Researcher: A lone tyrosine stands out at this site on glucose 1-dehydrogenase, among many charged and polar residues.

The target sequence: MNNLFDLTGKVAIITGASSGIGVQIAKAFAEQGADVAILARRYKRLKKLAKEIESMGRKALPIKCDVTIEKEVISSVKTVLNNFGKIDILMNNAGVDSVGSVDIIDETEWDRVMNTNLKGVFLMSKHVIKHMKEKRYGKIINTASVCGIIGGKYEALHAYNASKGAVISLTTAMAASLAQYGITVNAIGPSLFKTEMTSPDLFKESSLKMYNEICPAGRAGNAGELNGAAIYFASDASSYTTGQTLFIDGGFTSI

The starting minibinder, 94 residues long: MTKAERKARREAIKKEMIEEIKKYLKENEDSDDEDVQLLVKAAKKALKALEDDASNAEVVKALNDVMYEAQDLNVPLKPLQGRGAFVYNLSAGD

The predicted pose of the binder on its target:
């Protein structure tokens, strides 16, 4: 659909693009007309996704990149610029799940979570923003979580909570500083979402019942239900929207 | 939920995690994919910790290693976060 949310002529980088939400967003951007650079640690999974996107008529550039390694980030950004000539959209989606109370987890786990979920956003943004400033255009979208603003009485994932809260804070701060350069910085905050997998949904029985009882919508999100928020933030429809976190959560954070 | 209801749910969730890890290992332990073999190794450690009733710290560490190796993979073990968070972080005082 060529409309307010059209991405034709845009180049997007998506990190964490080999599974789950990243796959869905990469396809959604391509369906809206974007050419995409798809980054993840697992190169061969990116090759399959690239072929799917190319069958839609868009360019897809698979790049092996660990966002926690600055040399790999630098090399990846250079490769995108060499192949596409520009970067309009950065989707910082790479992340790792983690569980544990602060008195249970060790420093190694804390650092691993913070390196992936927060430092990776910093490193990717650092090496893309110079280009976006020069162009005076950019759309940065960070994957946060409802866990960035709420905790659980009976569930502890404290490093994950901290990392996603930091992503929300960084989003606000970057938005304020970068708006003068025509760059918007926003976040999506998902709650529980089903993935497009043929495998069993491991949240299905006991934990899904608890979620469904609390969530006002009475269900987890379905595959594709994050796409509209991502497309809004990536497109010129959001030209005056910056520093915002949009929670796509069936009302979970409204109670 | 009452304390008794939480305990029963934790036991049910622990059983579900064990069964899903066993299923993954049965289907994938012979894979020649390097990334899958890293996950298989982590999953074996998590299964042992769960079945041996290891300390909460040991089980949590093993589950976090599974989730780390599963990132960027399209695998059924990735959504362990909510289940592990519920089972292993309140047991001492709950």

Modeller: Every structure and outcome here is a computed prediction, untested by experiment. Each step edits the reference, the best design so far. Initially, binder helix 3 lies against the target's R41, R42, V99 and R112, while helix 4 reaches that tyrosine, Y154.

Researcher: Should I expect E69Q to leave binding intact, or change it?

Modeller: Leave it intact, by prediction. This helix 3 residue loses its salt bridge to target R42 but keeps their backbone hydrogen bond, suggesting the charge is dispensable. The reference stays.

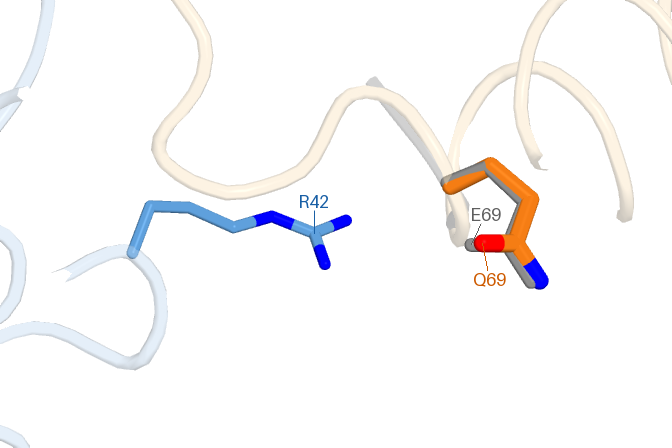
E69Q beside target R42, with the old side chain gray, the new orange and target residues blue. Throughout, dashed lines are the polar contacts of just the one model drawn; a bond that most other predictions lack is treated as absent in the text.

Researcher: Give a verdict on Q71L: tighter, looser or the same?

Modeller: Looser, in the model. The loop glutamine rests against target R41 and V96. Leucine keeps R41 and adds a backbone hydrogen bond to R42, but loses V96, so it may fit less well despite being more hydrophobic.

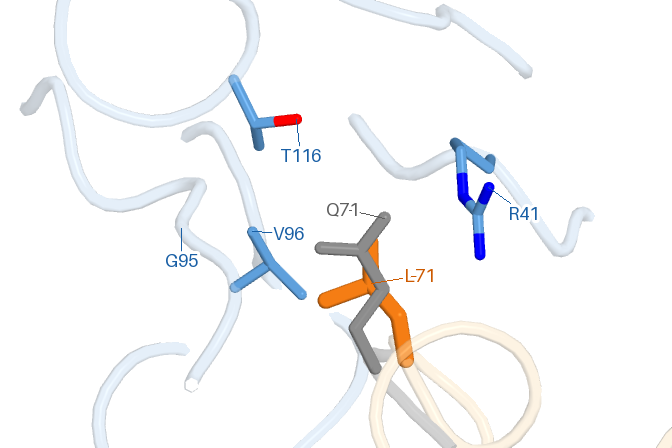
Q71L with target R41, G95 and V96.

Researcher: How does M67Y/Y68T/L73Q/N74L affect recognition of the target?

Modeller: Predicted recognition suffers greatly. In the reference, M67 lies along target residues 97–99, Y68 meets target R41, V96 and R112, and the loop pair reaches target R42, R45 and M197. The variant cannot be placed reliably, and no single edit can be blamed.

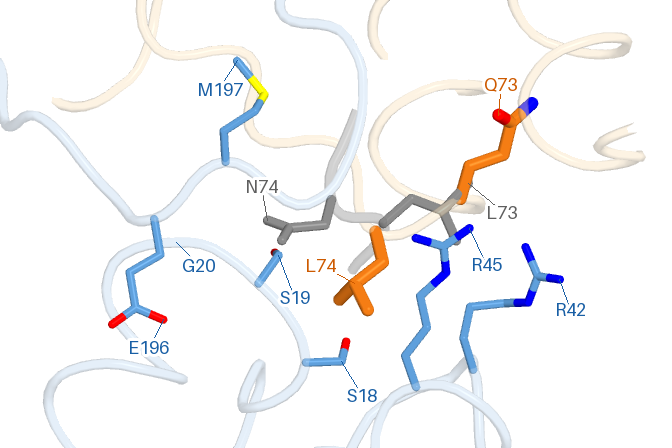
L73Q/N74L with target R42, R45 and M197.

Researcher: Is L73W deleterious to binding?

Modeller: No, it is predicted to be neutral. Tryptophan leans on target R42 and R45 just as leucine does, so this loop position apparently has room for bulk without rewarding it. Leucine stays.

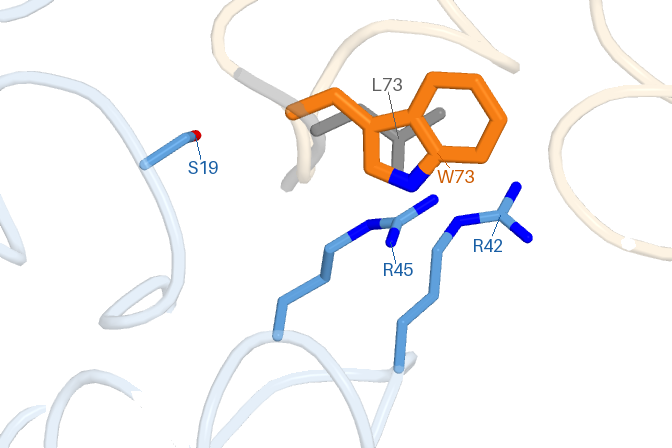
L73W with target R42 and R45.

Researcher: Describe the change in affinity from E16M/V60A/N74L/K78E.

Modeller: Predicted affinity falls, and the binder shifts. E16 and K78 give up hydrogen bonds to target S206 and S19, position 74 leaves target M197, and the smaller A60 scarcely reaches target V99 and I104. Any of these could contribute.

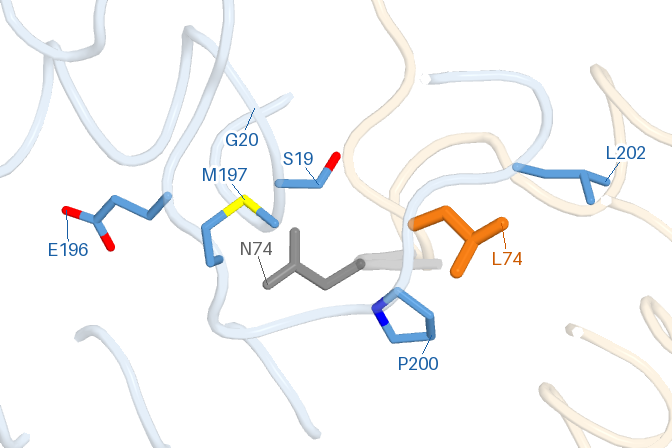
N74L with target S19 and M197.

Researcher: Would P76Y/Q81Y/G84W/N89S leave binding intact, or change it?

Modeller: Change it, much for the worse, the model says. On helix 4, Y81 meets target L202, abandoning glutamine's hydrogen bond to the target's S98 backbone. W84 gains target E155, while S89 loses target A156. Three new aromatics may be what displaces the binder.

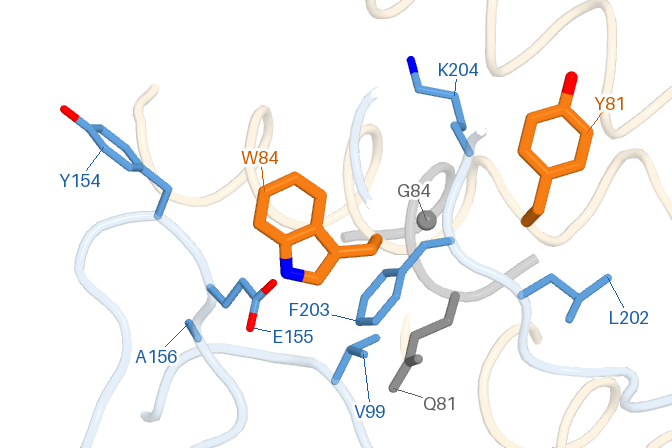
Q81Y/G84W near target E155 and L202, with the old binder laid onto the new pose.

Researcher: Your verdict on P79A/G82F/F86M/N89S?

Modeller: Tighter, as computed, and this becomes the reference. A79 keeps target L202 and adds D201, F82 finds no lasting partner, and M86 and S89 touch the target more lightly than their predecessors. Binder N74 gains a hydrogen bond to the target's M197 backbone. The contacts explain little; replacing proline and glycine may steady helix 4, but no edit is isolated.

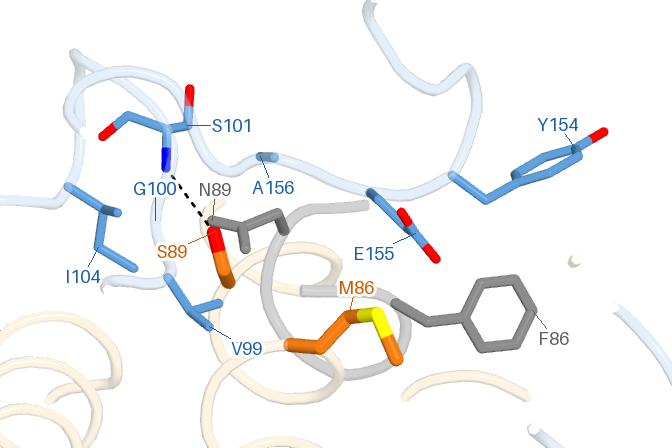
F86M/N89S with target Y154, E155 and A156.

Researcher: Help me understand what M67R/A85I/M86Y/S89M does to recognition.

Modeller: Modelled recognition suffers. R67 trades packing against target V99 for a salt bridge to target D97, and Y86 hydrogen-bonds to the target backbone at Y154 and E155. I85 keeps target V99, and M89 only brushes target I104. The binder moves, so the new bonds may come at the expense of overall fit.

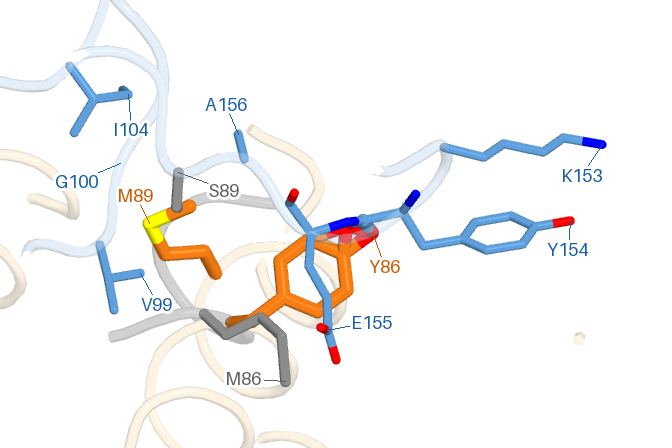
M86Y/S89M with target I104, Y154 and E155.

Researcher: Is D65A deleterious?

Modeller: Yes, severely so in the prediction. D65, on helix 3, pairs with target R112 despite sitting near the target's like-charged E109. With alanine that bridge vanishes, the binder shifts, and its N64 and Y68 also lose R112. The aspartate probably helps hold the helix in register.

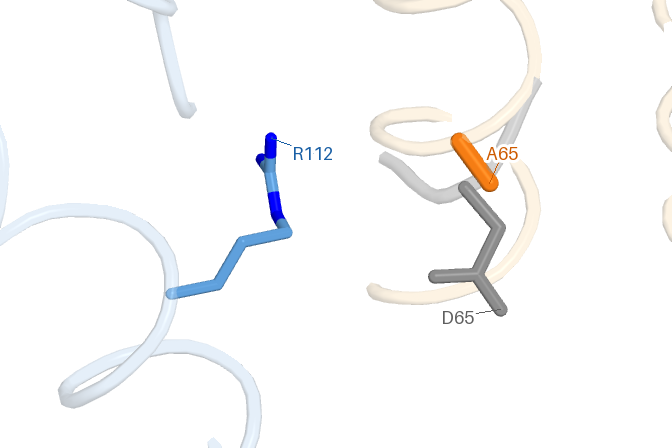
D65A with target R112.

Researcher: What happens to affinity with E27A/D65A/P76G/A92V?

Modeller: Predicted affinity falls. Positions 65 and 64 again lose their bonds to target R112. Positions 27 and 92 have no stable partners, and G76 grazes target L202. New hydrogen bonds from binder Q81, R83 and S89 might explain why the drop is smaller than with D65A alone.

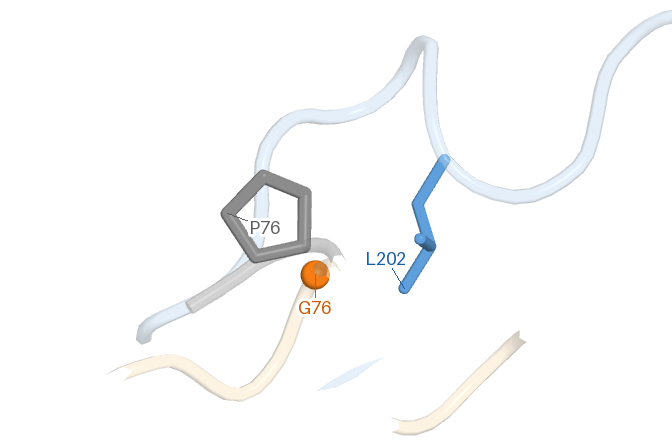
P76G near target L202, with the old binder laid onto the new pose.

Researcher: Should I expect K61Y to change binding?

Modeller: Yes, the predicted change is for the worse. This helix 3 lysine forms a salt bridge with target D106, which tyrosine only skims. Charge pairing seems more useful here than a ring.

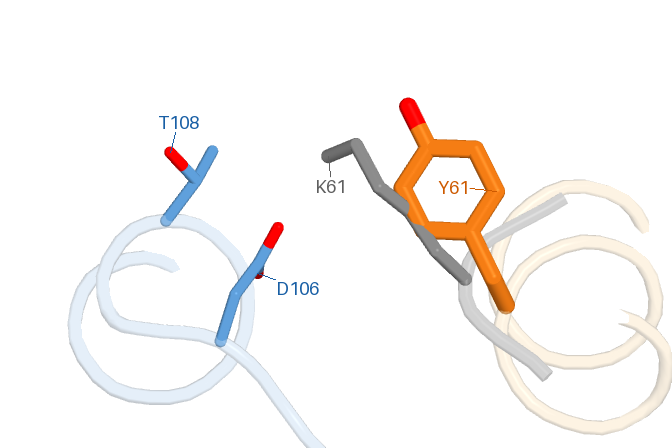
K61Y with target D106 and T108.

Researcher: Tighter, looser or the same with K78Q?

Modeller: About the same, computationally. In this reference the helix 4 lysine hardly reaches target D97, so little seems lost when glutamine drops the contact. The edit is not carried forward.

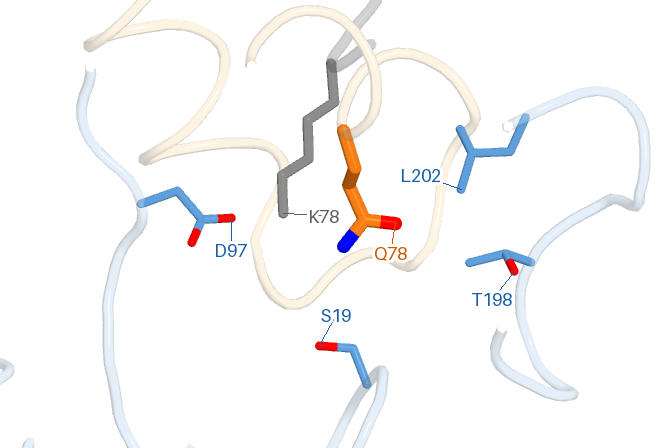
K78Q with target S19 and D97.

Researcher: I wonder how S89K affects recognition.

Modeller: Predicted recognition suffers badly. The loop serine sits lightly against target G100, S101, I104 and A156. Lysine lies against target Y154 instead, and binder L90 loses that tyrosine. A long, charged side chain may not fit where serine does.

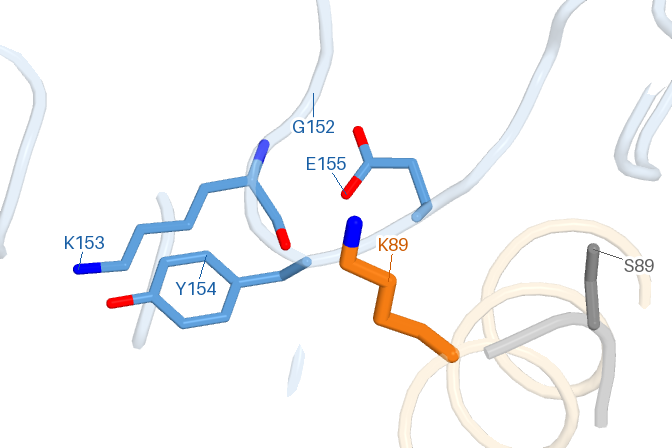
S89K near target K153 and Y154, with the old binder laid onto the new pose.

Researcher: Is N64Y deleterious?

Modeller: Yes, strongly, by prediction, and no dependable placement emerges. From helix 3, asparagine hydrogen-bonds to the target's V99 backbone while also engaging E109 and R112. A bulky ring probably cannot reproduce that close polar fit.

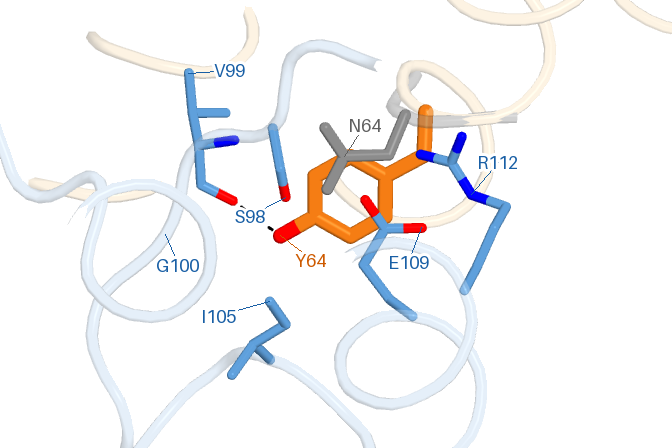
N64Y with target V99, E109 and R112.

Researcher: Describe the affinity change from V75P.

Modeller: Predicted affinity rises, making this the reference. Valine has no consistent contact, and proline only brushes target M197 and L202. Elsewhere, R9 gains a hydrogen bond to target S206 and A57 meets target I104, although N74 loses target M197. Proline may act indirectly, stiffening the start of helix 4.

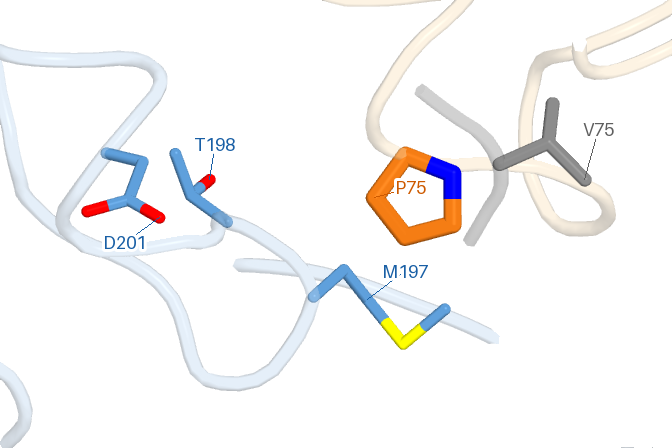
V75P with target M197, T198 and D201.

Researcher: Does D72E/P76M/Q81L/S89L leave binding intact?

Modeller: No, modelled binding worsens and the binder moves. E72 lacks the loop aspartate's hydrogen bonds to target S18 and S19, L81 leaves target D97, and L89 loses the bonds that serine now makes to target S101 and A156. New packing, including M76 against target T198, apparently cannot compensate.

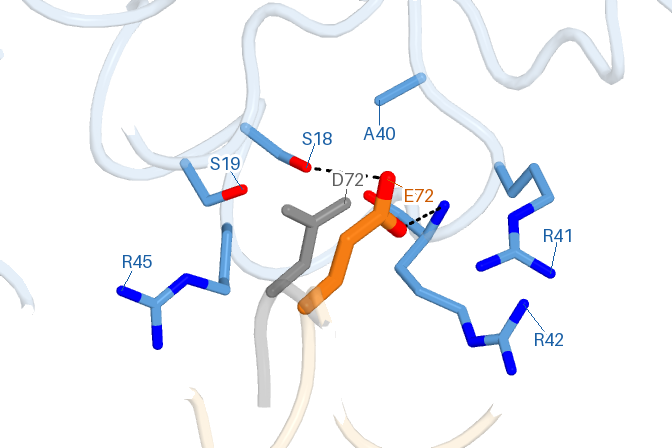
D72E with target S18, S19, R42 and R45.

Researcher: And the verdict on P75V/Q81K/F82K/S89V?

Modeller: Far looser, as predicted. The binder shifts, K81 loses target D97, K82 exchanges target L192 for F203, and V89 lacks serine's hydrogen bonds. Undoing the favorable proline probably contributes, though the shares cannot be separated.

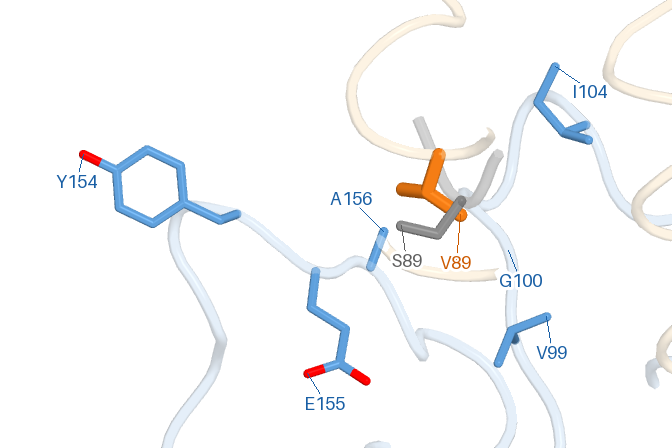
S89V with target G100 and A156.

Researcher: Which design is best overall?

Modeller: The one carrying V75P/P79A/G82F/F86M/N89S. It is predicted to bind far better than the start, with a confidently modelled interface.

Its sequence: MTKAERKARREAIKKEMIEEIKKYLKENEDSDDEDVQLLVKAAKKALKALEDDASNAEVVKALNDVMYEAQDLNPPLKALQFRGAMVYSLSAGD

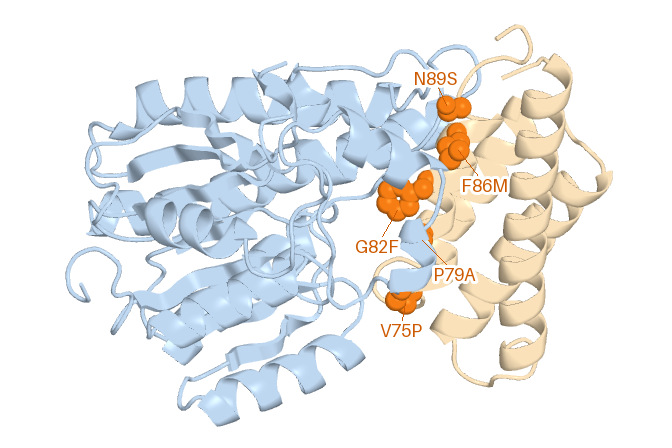
The final complex, with the target pale blue, the binder pale orange and side chains that differ from the start as orange spheres.

Researcher: What does this target want from a binder?

Modeller: The predictions favor a helix 3 with compact, polar N64, acidic D65 facing target R112, and basic K61 facing target D106. Single edits also support glutamine at 71, proline at 75, and serine over lysine at 89. Grouped edits suggest, less firmly, keeping V60, M67 and Y68 for packing, D72 and Q81 as polar contacts, and helix-friendly residues at 79 and 82. Positions 69, 73 and 78 tolerate the replacements tried. Avoid bulk at 64 and 89, removing the charges at 61 and 65, and assuming that extra hydrophobic surface can replace a well-placed polar contact.